The target is a metallo-beta-lactamase domain-containing protein from Campylobacterales.

Target sequence: MELLKKAFGVYATNCYILKTNIGDFIIDPGVGSAEWVLENAKNPIAILNTHGHFDHIWCNAELKKTLNVPIFCPKEDCFMLESDCFNLGLTPQNADRKVENNEIFYFDKNGLVETDSPDLAESGAKSRGDSGESSLESRVESRGDSSVESAKKAESAESKAESNPQIKVEYMFFPGHTPGCSMIKIGDFIFSGDFIFLNSIGRSDFPYSSDEAMQESLRQFGKIPYDLPLYPGHGDKTSIKAEQGNLRFWLK

Starting binder: MTIDEIHDAFIERLKEEAPEVPALTERFENNREEYLEEFEEVLADYDGSDDPDDLVDYLIDEVGIQ

Predicted structure:
Amino acid sequence: MELLKKAFGVYATNCYILKTNIGDFIIDPGVGSAEWVLENAKNPIAILNTHGHFDHIWCNAELKKTLNVPIFCPKEDCFMLESDCFNLGLTPQNADRKVENNEIFYFDKNGLVETDSPDLAESGAKSRGDSGESSLESRVESRGDSSVESAKKAESAESKAESNPQIKVEYMFFPGHTPGCSMIKIGDFIFSGDFIFLNSIGRSDFPYSSDEAMQESLRQFGKIPYDLPLYPGHGDKTSIKAEQGNLRFWLK
Amino acid sequence: MTIDEIHDAFIERLKEEAPEVPALTERFENNREEYLEEFEEVLADYDGSDDPDDLVDYLIDEVGIQ
Repeated sequence: MELLKKAFGVYATNCYILKTNIGDFIIDPGVGSAEWVLENAKNPIAILNTHGHFDHIWCNAELKKTLNVPIFCPKEDCFMLESDCFNLGLTPQNADRKVENNEIFYFDKNGLVETDSPDLAESGAKSRGDSGESSLESRVESRGDSSVESAKKAESAESKAESNPQIKVEYMFFPGHTPGCSMIKIGDFIFSGDFIFLNSIGRSDFPYSSDEAMQESLRQFGKIPYDLPLYPGHGDKTSIKAEQGNLRFWLK
Repeated sequence: MTIDEIHDAFIERLKEEAPEVPALTERFENNREEYLEEFEEVLADYDGSDDPDDLVDYLIDEVGIQ
């Protein structure tokens, strides 16, 4: 994976392009970013928004029209994309995926992999394995069928990921700066948006911000047991361990 | 430099760096007195240079509209 970063607009908002063997992820395409994104994301696969503030989403509509890739946004912030809710002249653009907390997406070279696809091979294999039609086996099959079918779907998805390259994208909500403010994890890259910065945290005094949510989010951040680089919405990269060491300055 | 002159420099920076979002500039222009008060409060903690560009950079970081 190769990471490209460029700051745009008056707030020097970081737009990222994460280039992978299956395609290019575009993170937070803000004001003035469209030309740079079009020049550098030659195999685009998705637009990922960390949160709904205008300087992170401004070019969503233009890039959606040109690239025709899905837009992902935390569901609690989607209202900021769907209208010009701050009266700044935003061109509204609905998210294609209104992301839930801790939701995981898998992508391959053909795009988003749908986990609820009716895979008759997996369902049929369990049902076919018990096709002997015994009443006891059918009842156990029905209860084990749900359990075995779920296990087979999970195993099949993991097996497909190993034989066909897949990229895992995970959203983790850390509300406070916005209702849906999130970190996005792709491999060893974490895009922290406006939650955590190098030696700072996101402000929680804007419309729809919450100091209480930010305090809880900071406590949850302190519990992350691993260390990885953080790529924030503004300024230079940092790391989980470094900013956990700074929590004493922010926690009440 | 007066607080009014700092606000004028701030507006010019917005026009130069965010021309695609004219409503942002207009909000600071249309609410000048309220933002002058905020600028004074923010600059009370400023410990950088007296260079107008440095003052404006600090204000951009500390004063938000979202």

Every structure here is modelled, and every effect on binding is a computed judgment of the interface; nothing has been measured at the bench.

## Round 1: L24->P

Our template is always the best design so far, and for now that is the starting binder. Leucine 24 sits in the binder's second helix. Which way does predicted binding move if it becomes proline?

Downward, and by a lot. In the template, L24 packs against the target's L88. With P24, the model no longer settles on a placement against the target, so there are no new contacts to read. A likely reason is that proline fits poorly inside a helix and offers less greasy surface than leucine. The template stays as it is.

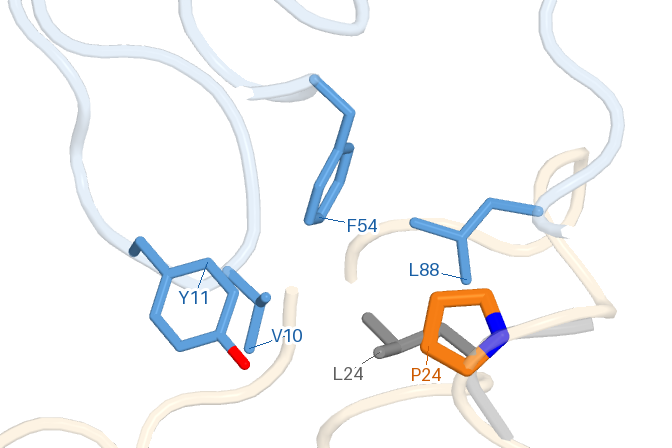
L24->P laid onto the template's pose, with the old side chain gray, the new one orange, and target residues V10, Y11, F54 and L88 blue. These views use one predicted model apiece and draw its polar contacts as dashes; the description keeps to bonds found in a majority of the models.

## Round 2: E17->W/A23->N/L24->F/R27->N

Now four mutations at once, running from the end of helix 1 through the loop into helix 2. Does this set improve predicted binding?

No, it makes it much worse. In the template, E17 packs on the target's V10, A23 and L24 both pack on L88, and the side chain of R27 hydrogen-bonds to the backbone of F86 and N87. The variant has no dependable pose, so none of these contacts can be traced to a replacement. Perhaps so much change in size and charge is more than this small surface can absorb, but we can't say which mutation does the harm. The template stands.

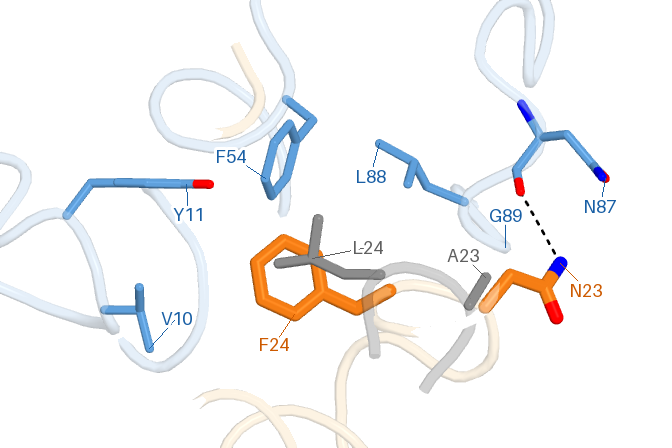
L24->F and A23->N near target residues V10, Y11, F54, N87, L88 and G89.

## Round 3: E17->D

Take position 17 alone, at the end of helix 1, and shorten the acid by one carbon. Does the variant retain, exceed or fall short of the template's predicted binding?

It retains it. D17 still packs on the target's V10, as E17 does, although the binder's neighboring A18 loses its own contact with V10. The charge is unchanged and the size nearly so, which probably explains the small effect. A tie replaces nothing, so E17 remains.

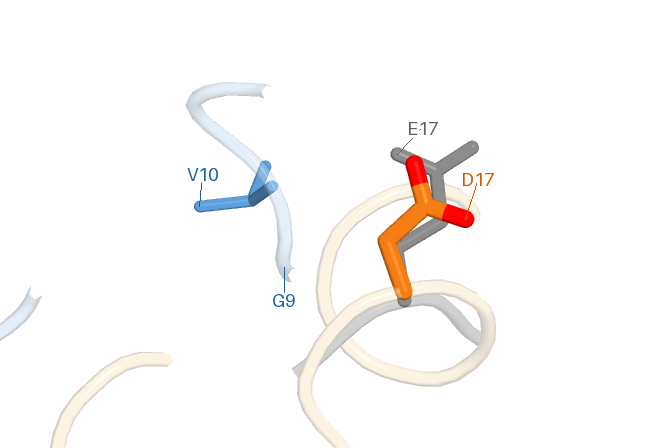
E17->D beside target residues G9 and V10.

## Round 4: V21->A

Valine 21 lies in the loop between helices 1 and 2, and it packs on three target residues: V31, W58 and L88. Is trimming it to alanine an upgrade?

No, the model calls it a downgrade. With A21 the binder has no reliable placement, so its contacts can't be listed. The natural inference is that alanine is too small to fill the space valine occupies among those greasy neighbors. V21 stays in the template.

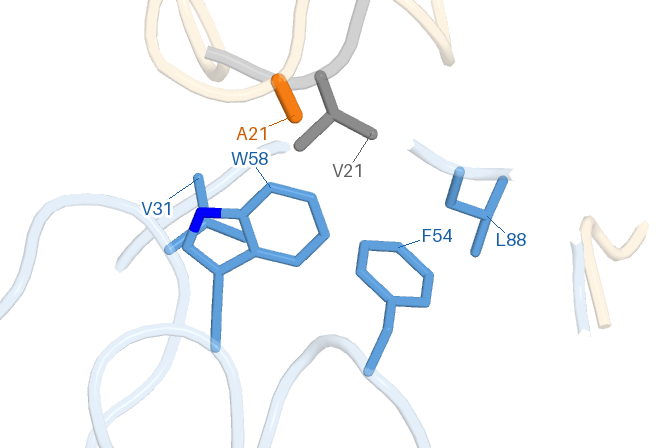
V21->A among target residues V31, F54, W58 and L88.

## Round 5: I60->M

Isoleucine 60 is on helix 4, packing on the target's V10 and Y11. If it becomes methionine, which way does predicted binding go?

Neither way; there is no clear change. M60 keeps V10 but gives up Y11. Elsewhere, the binder's I65 picks up packing on L88 while A18 loses V10. Both side chains are greasy and similar in bulk, which plausibly makes the swap tolerable. The template keeps I60.

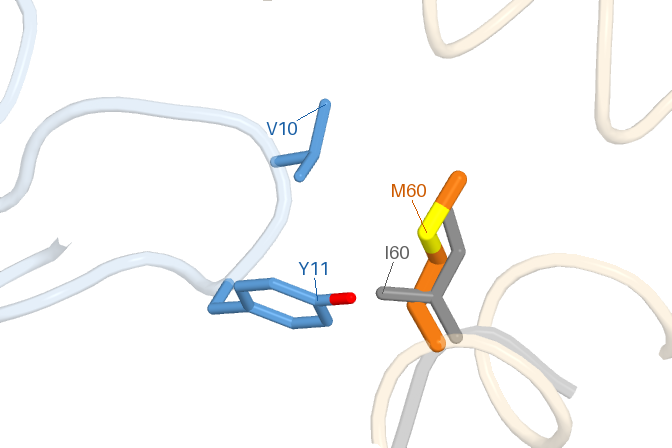
I60->M beside target residues V10 and Y11.

## Round 6: I65->P

Isoleucine 65 is next to last in the chain, in the loose tail after helix 4, where it lightly grazes the target's Y11, F54 and F206. Does proline improve predicted binding here?

Yes. Yet P65 grazes only Y11, so the contacts themselves don't explain the gain. One possibility is that proline's rigidity steadies the tail. Notice the contrast with position 24, where proline lands within a helix. P65 enters the template.

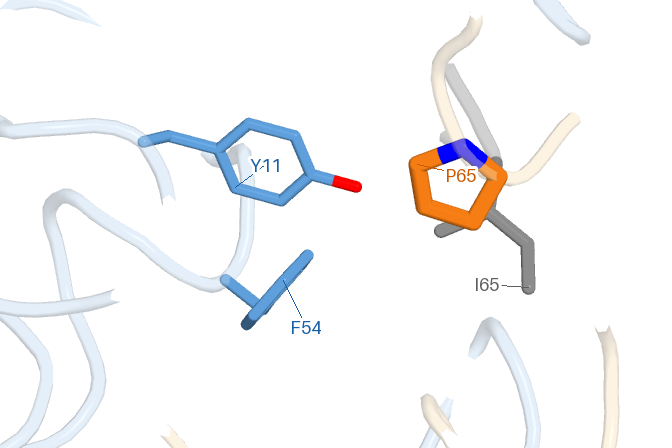
I65->P near target residues Y11 and F54.

## Round 7: R27->A

Arginine 27, on helix 2, reaches the target with its side chain, hydrogen-bonding to the backbone of F86. What if we cut it back to alanine: does the variant retain, exceed or fall short of the template?

It falls short, in the model's estimate. A27 makes no lasting contact with the target. Alanine has neither the length nor the polar group to replace that hydrogen bond, and its loss is a reasonable explanation. The template keeps R27.

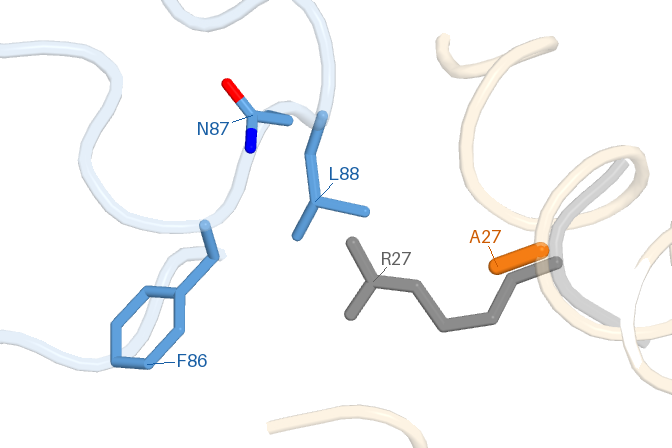
R27->A near target residues F86, N87 and L88.

## Round 8: V21->W

We have seen position 21 made smaller. Is making it much larger, with tryptophan, an upgrade?

No, it is a severe downgrade by prediction. V21 packs on the target's V31, W58 and L88; with W21, the model finds no trustworthy arrangement of the two proteins. Tryptophan is greasy enough, so bulk is the likelier problem. Taken with alanine's result, this suggests a site that is particular about size. V21 remains.

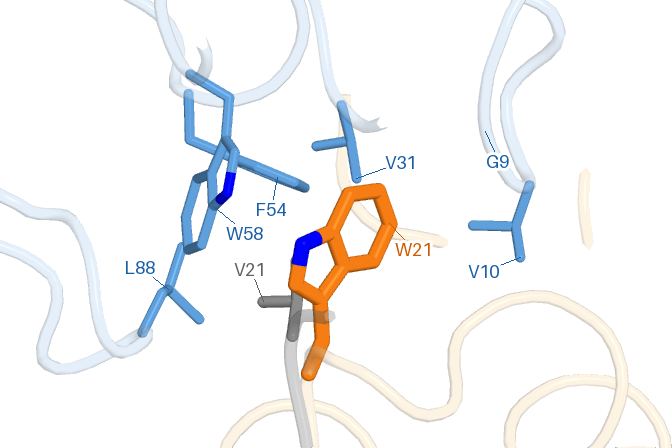
V21->W among target residues G9, V10, V31, F54, W58 and L88.

## Round 9: V21->I/F28->Y/V63->M/G64->L

Here is a gentler change at 21, combined with F28->Y on helix 2 and V63->M and G64->L in the tail. Which way does predicted binding move?

Sharply downward, though the contact list looks respectable. I21 keeps V31, W58 and L88 and adds F54. L64 packs on Y11 and gains a backbone hydrogen bond to it, where G64 only skims Y11, R203 and F206. Q66 gains a backbone hydrogen bond to H177. On the other side, M63 loses V63's faint touches on Y11 and R203, and position 28 has no steady contact before or after. These contacts don't account for the drop, and the four mutations can't be separated. The template is unchanged.

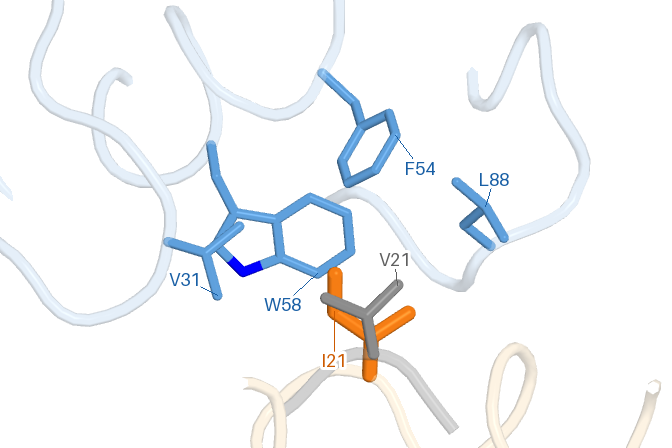
V21->I among target residues V31, F54, W58 and L88.

## Round 10: L14->F/V21->I/A23->M/L24->M

This set swaps greasy side chains for other greasy ones, mostly larger, from helix 1 to helix 2. Does it improve predicted binding?

No, it makes it far worse. In the template, L14 packs on V10, V21 on V31, W58 and L88, A23 on L88, and L24 on F54 and L88. The variant's pose is too uncertain to show what replaces them. Added bulk at several close-set points may be the trouble, but no single mutation can be blamed. All four residues stay as they were.

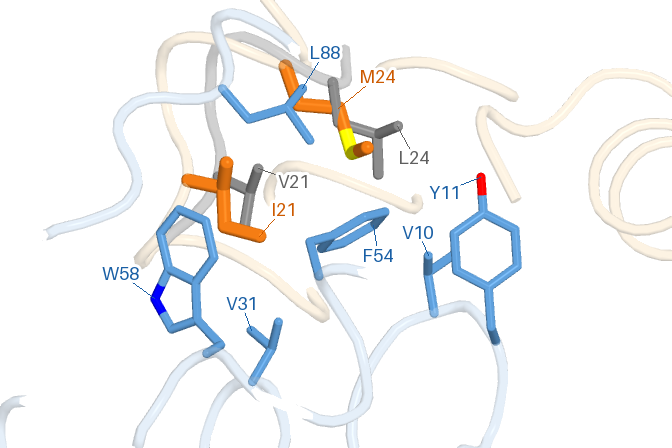
V21->I and L24->M among target residues V10, Y11, V31, F54, W58 and L88.

## Round 11: A18->S

Alanine 18 opens the loop after helix 1 and packs on the target's V10. Serine adds a single hydroxyl. Does the variant retain, exceed or fall short of the template?

It exceeds it, according to the model. S18 still packs on V10, and its side chain now hydrogen-bonds to V10's backbone. A small polar group that gains a bond without losing the packing is a sensible explanation. S18 joins P65 in the template.

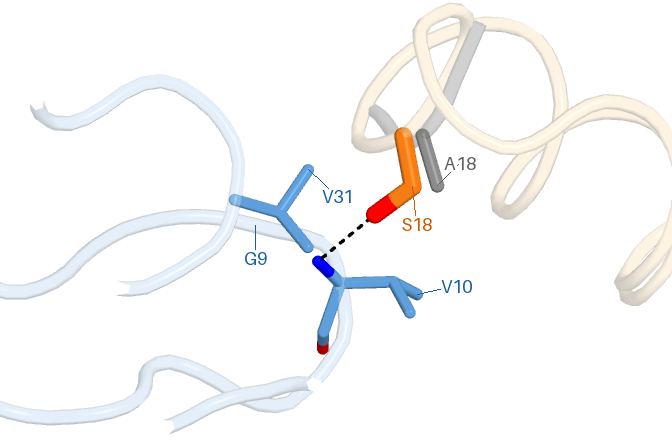
A18->S beside target residues G9, V10 and V31.

## Round 12: R13->K/E17->L

Both mutations are on helix 1: one keeps a positive charge, the other trades an acid for a greasy leucine. Is the pair an upgrade?

No, it is a predicted downgrade. K13 loses the slight touch R13 has on V10, while L17 packs on V10 just as E17 does. That is little to explain the result. Perhaps a greasy side chain at 17 gains nothing from this spot, but the pair isn't separated. The template holds.

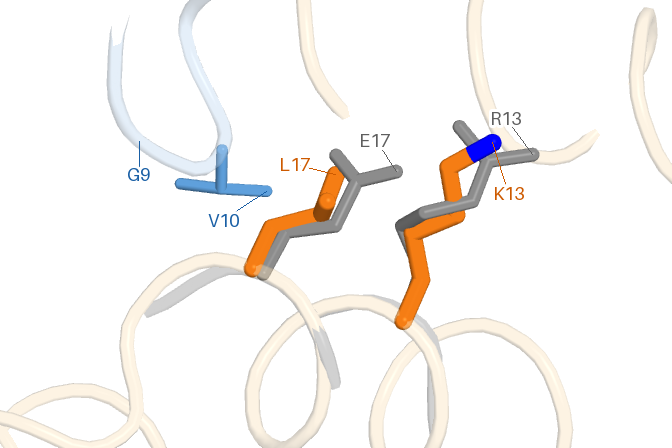
E17->L and R13->K beside target residues G9 and V10.

## Round 13: G64->S/Q66->V

Back to the tail, on either side of P65. Which way does predicted binding move with these two?

Upward. G64 only skims Y11, R203 and F206, whereas S64 packs properly on F206. Q66 scarcely meets P207, whereas V66 packs on both F86 and P207. A greasy valine plausibly suits those neighbors better than polar glutamine, though the two mutations share the credit. Both enter the template.

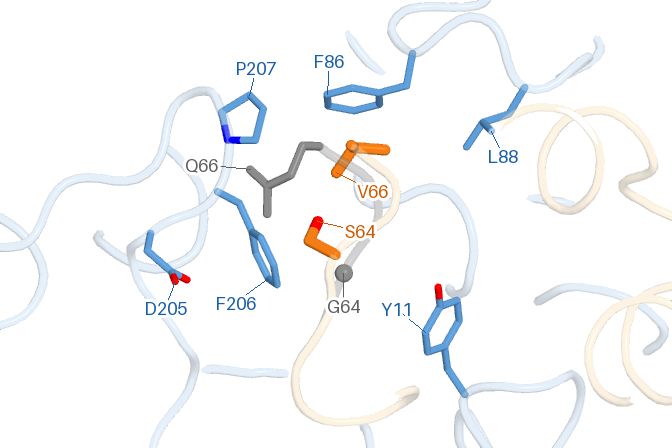
Q66->V and G64->S near target residues Y11, F86, L88, D205, F206 and P207.

## Round 14: H7->F/E17->G/A23->K/Y35->F

Four mutations again: H7->F and E17->G on helix 1, A23->K in the loop, Y35->F on helix 3. Does predicted binding improve?

Yes. K23 keeps A23's packing on L88, adds packing on N87 and a hydrogen bond to it, and pairs backbone to backbone with L88. G17 swaps E17's packing on V10 for a backbone-to-backbone hydrogen bond. Nearby, E20 gains a backbone hydrogen bond to W58, V21 packs on F54, and P22 packs on W58. There is a cost: L24 loses L88, and R27 loses its bonds to F86 and N87. Positions 7 and 35 touch nothing on the target in either version. Lysine's long polar side chain may help by reaching N87, but the gain belongs to the set. All four are carried forward.

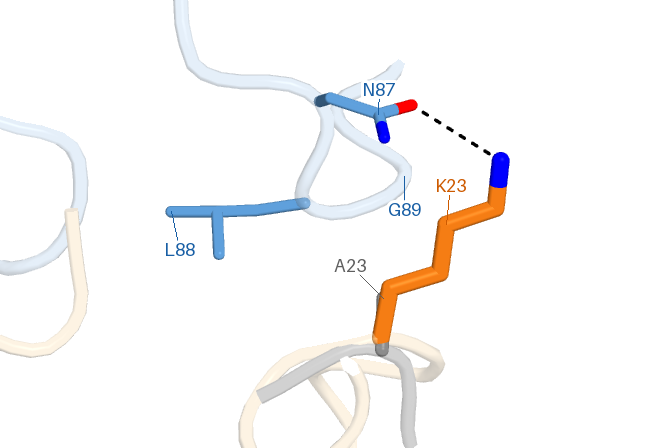
A23->K near target residues N87, L88 and G89.

## Round 15: I6->L

Isoleucine 6 is on helix 1, away from the target. Does leucine there retain, exceed or fall short of the template?

It retains it, with predicted binding about level. Neither side chain has a steady contact with the target, and the two are equally greasy and alike in size, so a small effect is unsurprising. I6 stays.

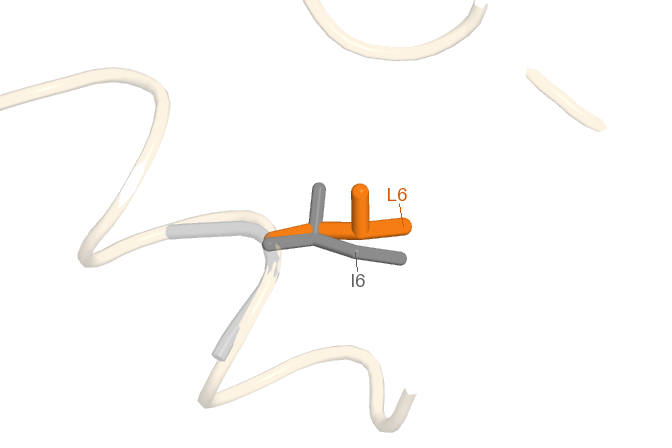
I6->L, with no target residue close enough to be drawn.

## Where the design ends up

The best design overall is therefore the template from round 14, carrying H7->F, E17->G, A18->S, A23->K, Y35->F, G64->S, I65->P and Q66->V. It is predicted to be far better than the starting binder.

Final design: MTIDEIFDAFIERLKEGSPEVPKLTERFENNREEFLEEFEEVLADYDGSDDPDDLVDYLIDEVSPV

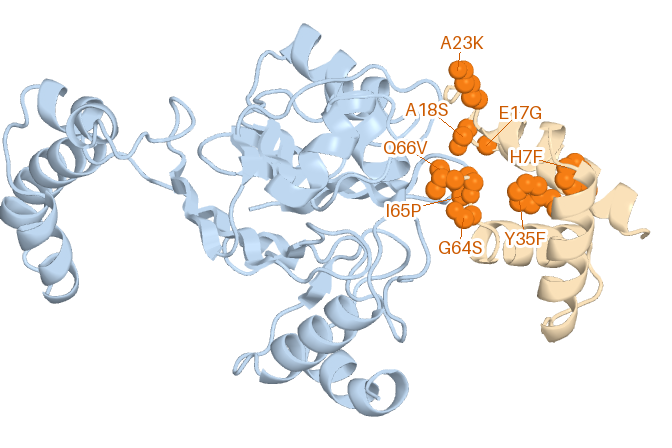
The whole final complex, target pale blue and binder pale orange, with the side chains that differ from the start as orange spheres.

## What does this target want from a binder?

The predictions favor a medium-sized greasy side chain at the center. V21 packs on the target's V31, F54 and W58; alanine and tryptophan both do worse there, while isoleucine appears only in sets that fail. L24 should stay greasy and avoid proline; phenylalanine and methionine remain unresolved, tested only in losing sets. At 60, isoleucine and methionine serve about equally beside V10.

Around that center, they favor small or polar groups that can bond to the target's exposed backbone and polar edges. Serine at 18 is the clearest case, bonding to V10. Lysine at 23, reaching N87, and glycine at 17 look promising, but only as part of a winning set. R27 matters when tested alone, yet its bonds are gone in the final model, so its present value is uncertain.

In the tail, proline at 65 is favored on its own, and serine at 64 with valine at 66 as a pair, set against F206, F86, L88 and P207. What should we avoid? Oversized side chains at 21, proline within helix 2, and the assumption that more contacts must mean better binding: round 9 gains several and still falls far behind.